User: The target is a DUF6894 domain-containing protein from Pseudomonadota, possibly just one domain of it: MPLYFFDIYNDETTEDDNGIELADSEAALKRARAEAQNLAAESIREHGHLILDHRIVVRDGNGATIGEVRFDEAVEVRQSGGKSEPRRS

The starting antibody Fv is: VH: EVQLVQSGPELKKPGASVKVSCKASGYSFSLYPINWVRQAPGQGLEWMGWIDPFDGKPTYADDFKGRFVFSLDTSVSTAYLQISSLKAEDTAVYYCERPYAPDNWGQGTLVTVSS VL: DIQVTQSPSSLSASVGDRVTITCITSTDVKNNLNWYQQKPGKVPKLLISGASKLRPGVPSRFSGSGSGTDFTLTISSLQPEDVATYYCLQHDSSSWTFGQGTKVEIK

Predicted structure:
């Protein structure tokens, strides 16, 4: 199976020099999305923040970028009820 | 730095069970499978199988289907190997390993089975 | 299951000798073959991945070649610190297989 690499850009940059064998690029991006969700949950739990432009970049065995999964793509943030804050000048 | 730290040595009698732990740190635990590798005294390496934290699904080599069970606790980034109905031939060092990088081997857990 | 036959099972050579170890797989594994070194009492260490890619920090006297079913690990000039058992690993399928190992000793 082809080899894919997962570079993580969160509070640190972690370049993947090990990789993992997966069936195809679709499987690699699915795994990246799941890991982005896991890292987002960790960020909230450990640091009390979620930084939506953090991301995982997936590369293939030739070094080509297959795609990117941003945390704002991996998780959905909603505000229920649509409440506006009072404003003062 | 990537580390895999295994539980300490075990001395067991035939028929007992053992559970070896492998605690991972320094990387995204859920990104990579964990291999289990056996080495009997004076013998070569045997791939036992792997468990993928992505879906929790174990895969076992043919000779290890049965008494050997891989599991995970992702909340503490730990993989487990459980061996039931221990036999003398289970005496070996058991390694956990993150694939494709031997610098990511656990230190090994010696399991000794003797009457 | 993919069979992996590693040869020789042991060898004894002098410092400076060229050493060659082979692995033959029962089916085409492309370049999905790794070479590991295990010194006595130590954990295994990956030397070569993808049949021929030397890992960082591994001395340049180590090289790997081959593809498909026939693979070779070469030590161009054997050194005393190379006394170890060497293993190949095929990883082309969901079931991986180590070779039986080659014990390398100094005469």
């Amino acid at each position: 199976m082809p080899l894919y690499f997962f570079d993580i850009y969160n509070d640190e940059t972690t370049e993947d020099d090990n990789g993992i064998e997966l069936a195809d690029s679709e499987a690699a991006l699915k795994r990246a999305r799941a890991e982005a969700q896991n890292l987002a949950a960790e960020s909230i739990r450990e640091h009390g923040h979620l930084i939506l432009d953090h991301r995982i970049v997936v590369r293939d065995g030739n070094g080509a970028t297959i795609g990117e999964v941003r945390f704002d793509e991996a998780v959905e943030v909603r505000q229920s009820g649509g409440k506006s804050e009072p404003r003062r000048s | 730095e990537v580390q895999l730290v295994q539980s300490g040595p075990e001395l067991k009698k035939p028929g007992a069970s053992v559970k070896v732990s492998c605690k991972a740190s320094g990387y995204s635990f859920s990104l990579y499978p964990i291999n289990w590798v056996r080495q009997a005294p004076g013998q070569g390496l045997e791939w036992m199988g792997w468990i993928d934290p992505f879906d929790g699904k174990p895969t076992y080599a043919d000779d290890f289907k049965g008494r050997f069970v891989f599991s995970l606790d992702t909340s503490v980034s730990t993989a487990y190997l459980q061996i039931s109905s221990l036999k003398a031939e289970d005496t070996a060092v058991y390694y956990c390993e993150r694939p494709y990088a031997p610098d990511n081997w656990g230190q090994g857990t010696l399991v000794t089975v003797s009457s | 299951d993919i069979q992996v036959t590693q040869s020789p099972s042991s060898l004894s050579a002098s410092v400076g000798d060229r050493v060659t170890i082979t692995c033959i797989t029962s089916t085409d594994v492309k370049n999905n073959l790794n070479w590991y070194q295990q010194k006595p009492g130590k954990v295994p260490k990956l030397l070569i991945s993808g049949a021929s890619k030397l890992r960082p920090g591994v001395p340049s006297r180590f090289s790997g070649s081959g593809s498909g079913t026939d693979f070779t690990l070469t030590i161009s000039s054997l050194q005393p610190e190379d006394v170890a058992t060497y293993y190949c690993l095929q990883h082309d399928s969901s079931s991986w297989t180590f070779g039986q190992g080659t014990k390398v000793e100094i005469k």

Where does the antibody sit?

Model: The structures are computed, and every statement about binding is a prediction drawn from a modelled interface, not a measurement. Numbering is sequential along each chain.

The site spans a target helix and a loop. At the helix, heavy-chain S28 and S30 hydrogen-bond to target E35, heavy-chain D52 forms a salt bridge with target R31, and heavy-chain L31 and F54 supply nonpolar contact. The target loop from D16 to E21 meets heavy-chain Y32, P33, R98 and Y100, plus light-chain H91.

User: Each step mutates the parent, the best design so far. What does light-chain S93G do?

Model: S93, in CDR-L3, has no lasting contact with the target. The mutant comes out about level in the prediction, so the parent stays. Glycine makes no lasting contact either, which probably explains the indifference.

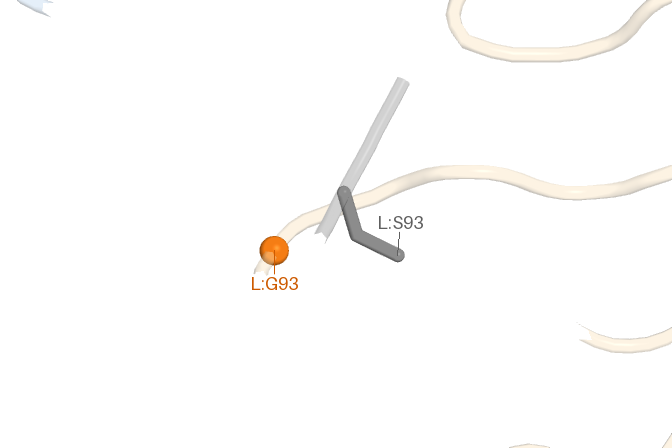
Light-chain S93G, with old side chains gray, new ones orange and target residues blue, though none is near enough to appear here. Dashes in these pictures mark polar contacts in a single prediction; the text goes by what most predictions agree on, which may be fewer bonds.

User: What about heavy-chain L31K + F54Y with light-chain H91N?

Model: Heavy-chain L31 rests against target F6, R31 and E35, and heavy-chain F54 against target K30, R31 and A34. Light-chain H91 hydrogen-bonds to target E21. The variant is expected to be a much weaker binder and is dropped. It has no reliable placement on the target. Added charge and polarity at packing positions may hurt, but no single mutation can be blamed.

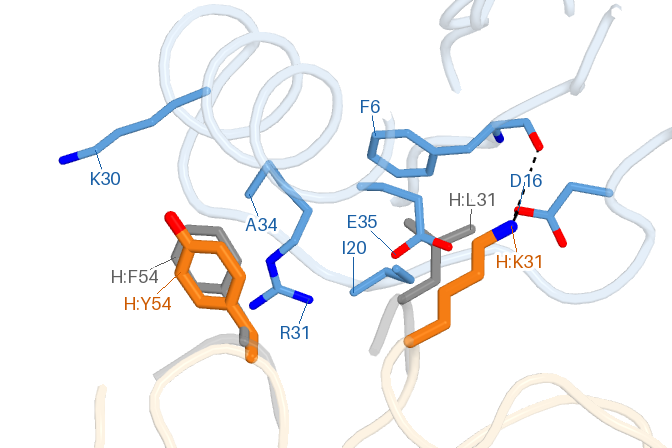
Heavy-chain L31K + F54Y beside target F6, K30, R31, A34 and E35.

User: And heavy-chain P102A with light-chain S93G + S94G?

Model: None of the three original residues holds a steady target contact. The combination is predicted to improve binding and becomes the parent. Heavy-chain A102 and its neighbour A101 now both lie against target N18 and hydrogen-bond to it through their backbones. Replacing proline frees a backbone NH and may let CDR-H3 settle onto the target loop. The light-chain glycines form no steady contacts, though they could act indirectly.

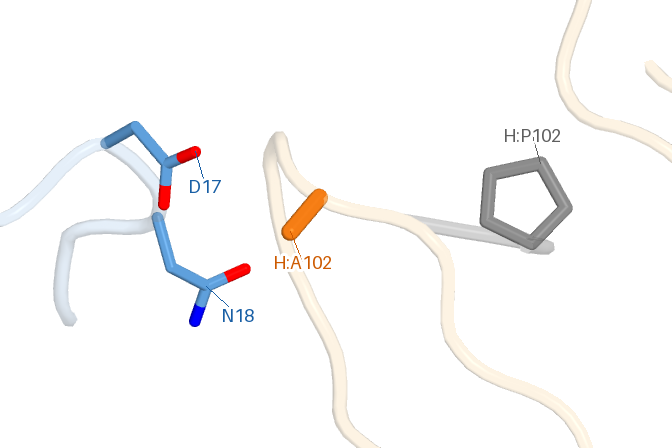
Heavy-chain P102A near target D17 and N18, with the old binder laid onto the new pose.

User: How does heavy-chain Y32V + D52T fare?

Model: Y32 hydrogen-bonds to target D16 and lies against target D16, N18 and I20, while D52 pairs with target R31. This step comes out far behind in the prediction and is discarded. No dependable pose emerges. Valine cannot supply tyrosine's hydrogen bond, nor threonine aspartate's charge, so either loss could matter.

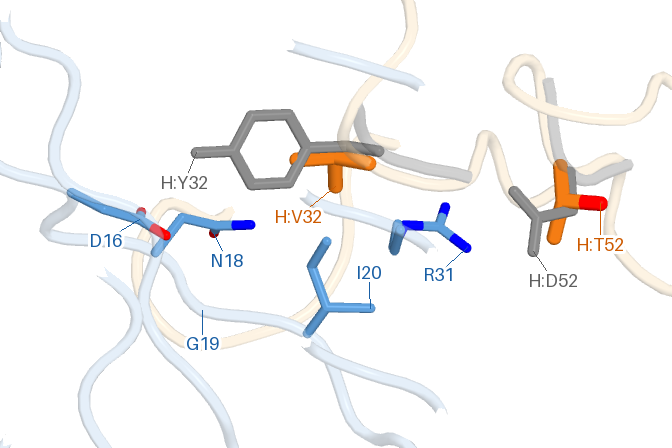
Heavy-chain Y32V + D52T laid onto the earlier design's pose, near target D16, N18, I20 and R31.

User: What about heavy-chain Y32M alone?

Model: It replaces the same tyrosine over target D16, N18 and I20. The mutation is predicted to impair binding, so tyrosine stays. Methionine retains only the contact with target I20, suggesting that a flexible nonpolar chain cannot stand in for a broad ring tipped with a hydroxyl.

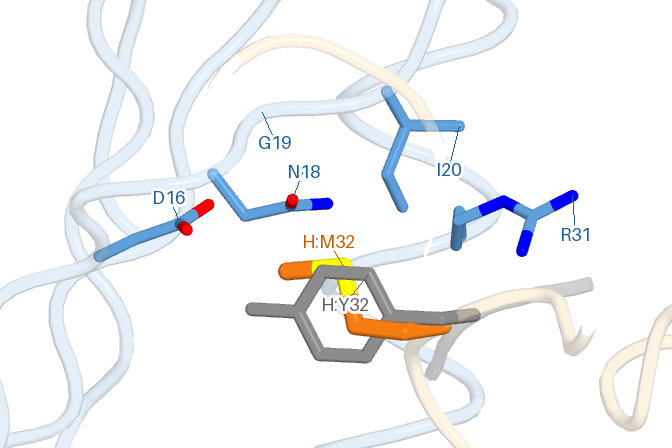
Heavy-chain Y32M with target D16, N18, G19, I20 and R31.

User: What happens with heavy-chain D103S?

Model: D103, in CDR-H3, only grazes target N18. The mutant comes out ahead in the prediction and is carried forward. Serine is just as peripheral, so contacts do not explain the gain. Removing a negative charge might ease repulsion from the acidic target loop, which carries D16, D17 and E21.

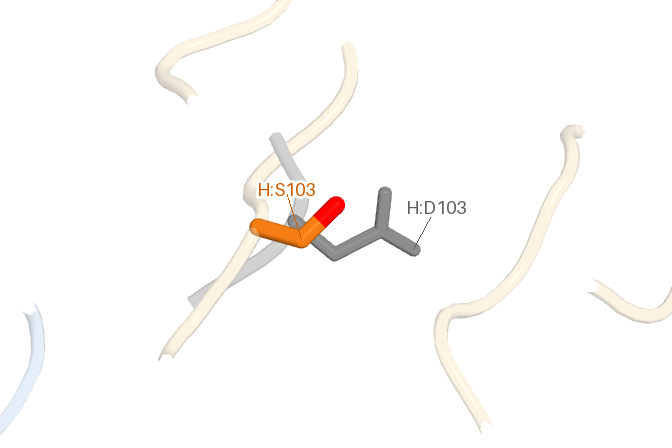
Heavy-chain D103S, with no target residue close enough to draw.

User: And heavy-chain F54L + Y100H with light-chain R55F?

Model: Heavy-chain F54 covers target R31 and A34, and heavy-chain Y100 spreads across target L3 and N18 through E21. Light-chain R55 brushes target D17. Together the mutations are predicted to impair binding greatly, and none is kept. Leucine retains both helix contacts, histidine loses target N18, and the new phenylalanine has no stable partner. The smaller heavy-chain residues may fit less snugly, but these modest contact changes do not fully explain the drop.

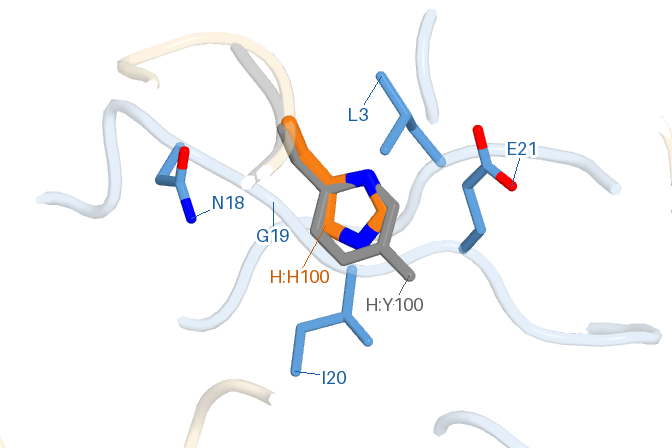
Heavy-chain Y100H against target L3, N18, G19, I20 and E21.

User: What does heavy-chain L31S do?

Model: In this parent, L31 nestles against target F6 and E35, and its backbone hydrogen-bonds to target R31. The mutant falls far behind in the prediction, so leucine remains. Serine keeps the backbone bond and adds a hydrogen bond to target E35, but the packing disappears, as does the bond from heavy-chain S30 to target N38. A new polar contact apparently cannot repay the lost nonpolar burial.

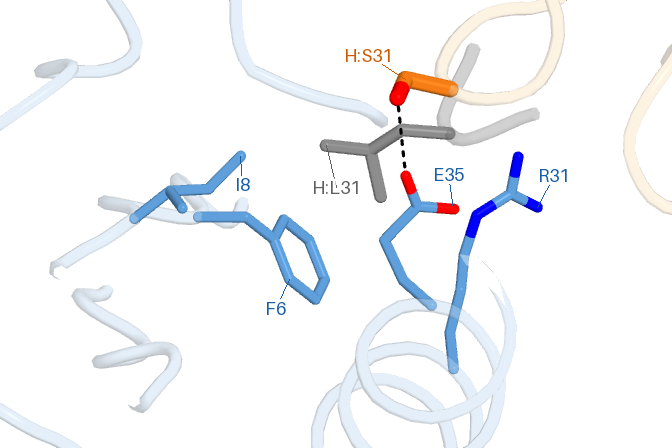
Heavy-chain L31S near target F6, I8, R31 and E35.

User: How about heavy-chain L31E + R98K?

Model: L31 has those same contacts, and R98 leans on target N18. The pair is expected to give a far weaker binder and is set aside. Its position on the target is uncertain. Glutamate would bring negative charge beside target F6 and E35, a plausible penalty, though the lysine's share is unknown.

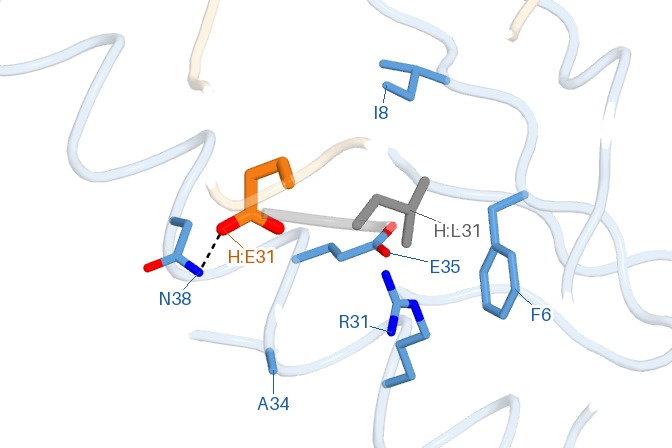
Heavy-chain L31E with target F6, I8, R31, E35 and N38.

User: What comes of heavy-chain S28N + S30G?

Model: Both CDR-H1 serines hydrogen-bond to target E35, and S30 also to target N38. The variant comes out behind in the prediction, leaving the parent unchanged. Asparagine merely skims target I8, E35 and L39, and glycine hardly reaches target R31 and E35. The lost hydrogen bonds are the likely cost.

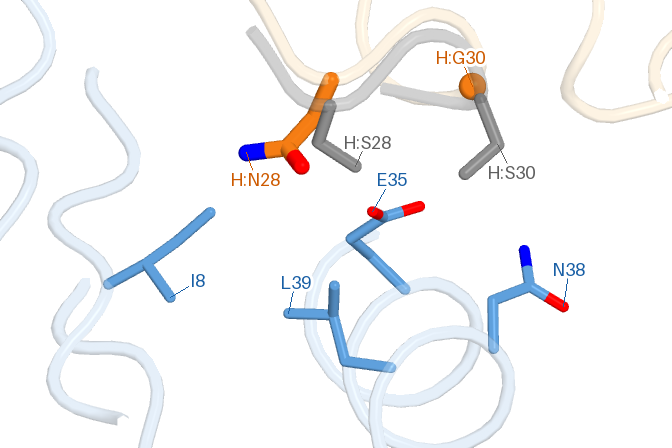
Heavy-chain S28N + S30G beside target I8, E35, N38 and L39.

User: And heavy-chain S28T + S103D?

Model: S28 bonds to target E35, while S103 has only a glancing contact with target N18. This step is predicted to impair binding sharply and is not kept. Threonine trades the hydrogen bond for contact with target I8, and aspartate stays at the fringe. Undoing the favourable D103S mutation probably explains part of the loss, and the missing bond may add to it.

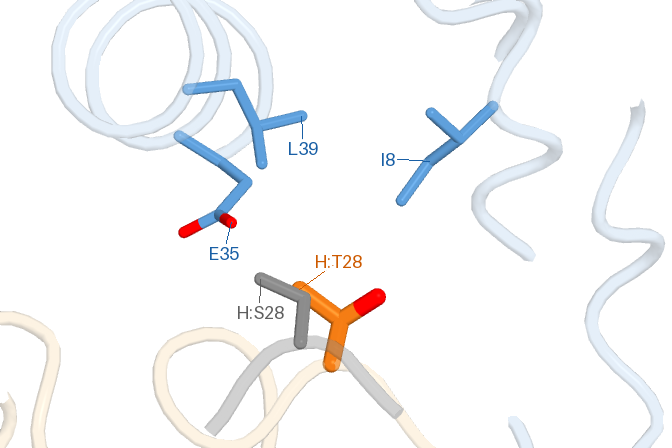
Heavy-chain S28T near target I8, E35 and L39.

User: What about heavy-chain A101L with light-chain W96F?

Model: Heavy-chain A101 touches target N18 and holds it through backbone hydrogen bonds. Light-chain W96 has no persistent target contact. The variant is expected to be a stronger binder and becomes the parent. Leucine preserves alanine's interactions and also reaches target L3 and F5, while the light-chain phenylalanine gains no contact. The added hydrophobic packing is the likelier cause, although this step does not separate the mutations.

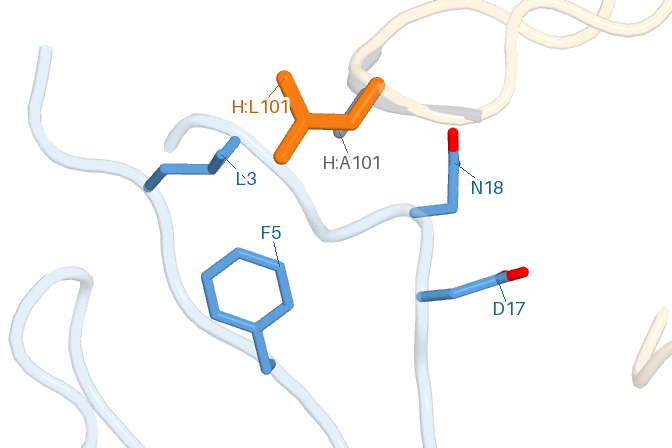
Heavy-chain A101L with target L3, F5, D17 and N18.

User: How does heavy-chain L31D do?

Model: Here L31 contacts target F6, R31 and E35. The mutant lands far behind in the prediction and is rejected. It yields no trustworthy pose. Aspartate probably loses leucine's packing, as serine does, and may also repel target E35.

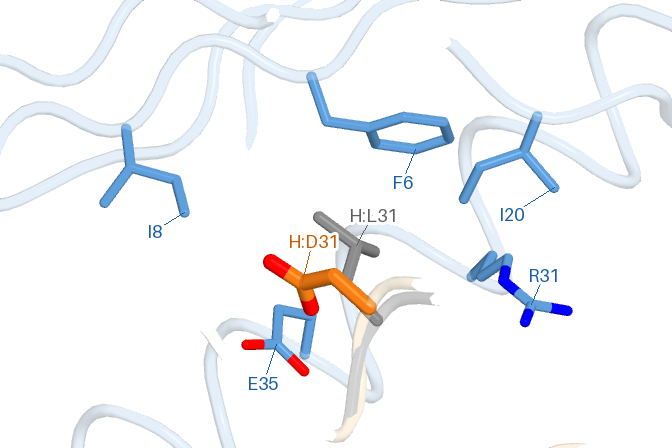
Heavy-chain L31D laid onto the earlier design's pose, near target F6, I8, I20, R31 and E35.

User: And heavy-chain P33L + P58T?

Model: P33, in CDR-H1, scarcely meets target R31, and P58, in CDR-H2, has no steady partner on the target. The pair is predicted to improve binding, and both mutations carry forward. Leucine now presses against target I20, while threonine adds no contact. Nearby, heavy-chain S28 gains packing with target E35, but heavy-chain S30 loses both hydrogen bonds and heavy-chain Y32 loses its packing with target N18. The new nonpolar contact may outweigh these losses, though an indirect effect of P58T is possible.

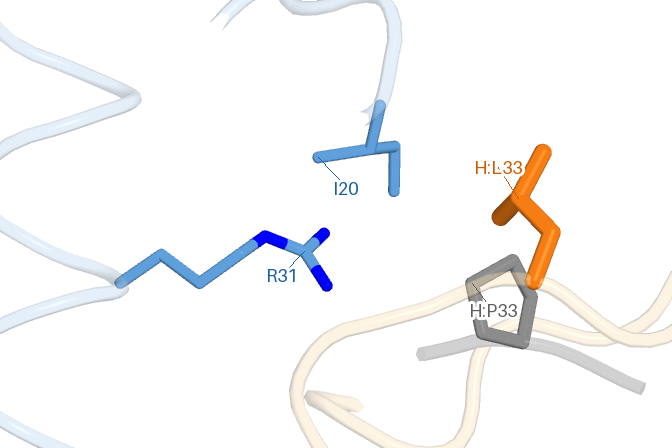
Heavy-chain P33L beside target I20 and R31.

User: What does heavy-chain L101V do?

Model: L101 lies against target L3, F5 and N18. The mutant is expected to be a weaker binder, so the parent stays. Valine keeps the bonds to target N18 but falls short of target L3 and F5, and heavy-chain Y100 loses contact with target N18. This supports the idea that leucine's reach matters.

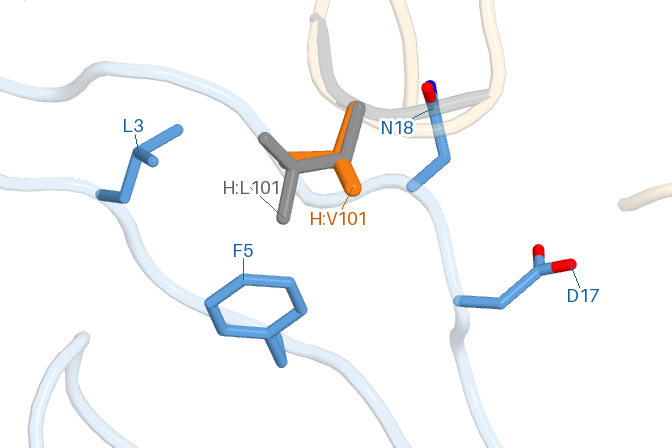
Heavy-chain L101V with target L3, F5, D17 and N18.

User: Which design is best overall?

Model: It carries heavy-chain P33L + P58T + A101L + P102A + D103S and light-chain S93G + S94G + W96F: VH: EVQLVQSGPELKKPGASVKVSCKASGYSFSLYLINWVRQAPGQGLEWMGWIDPFDGKTTYADDFKGRFVFSLDTSVSTAYLQISSLKAEDTAVYYCERPYLASNWGQGTLVTVSS VL: DIQVTQSPSSLSASVGDRVTITCITSTDVKNNLNWYQQKPGKVPKLLISGASKLRPGVPSRFSGSGSGTDFTLTISSLQPEDVATYYCLQHDGGSFTFGQGTKVEIK

It comes out far ahead of the start in the prediction, and its interface is modelled with confidence.

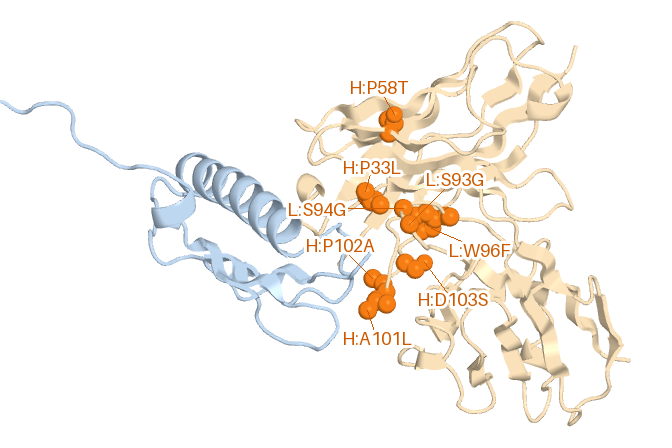
The final complex, with the target pale blue, the binder pale orange and side chains that differ from the start as orange spheres.

User: So what does this target want from a binder?

Model: The predictions favor a CDR-H3 whose backbone, at heavy-chain 99, 101 and 102, hydrogen-bonds to target N18. Around that grip they favor leucines: heavy-chain L31 against target F6, heavy-chain L101 reaching target L3 and F5, and, less certainly, heavy-chain L33 on target I20. Tyrosine suits heavy-chain 32, where it bonds to target D16, and serine is preferred to aspartate at heavy-chain 103.

The favored design also keeps aromatic heavy-chain F54 and Y100, heavy-chain R98 against target N18, and three polar pairings: heavy-chain S28 with target E35, heavy-chain D52 with target R31, and light-chain H91 with target E21. These positions change only in combinations, so their individual worth is unsettled.

The predictions argue against polar or charged residues at heavy-chain 31, losing the tyrosine at heavy-chain 32, shortening heavy-chain L101, aspartate at heavy-chain 103, and probably proline at heavy-chain 102.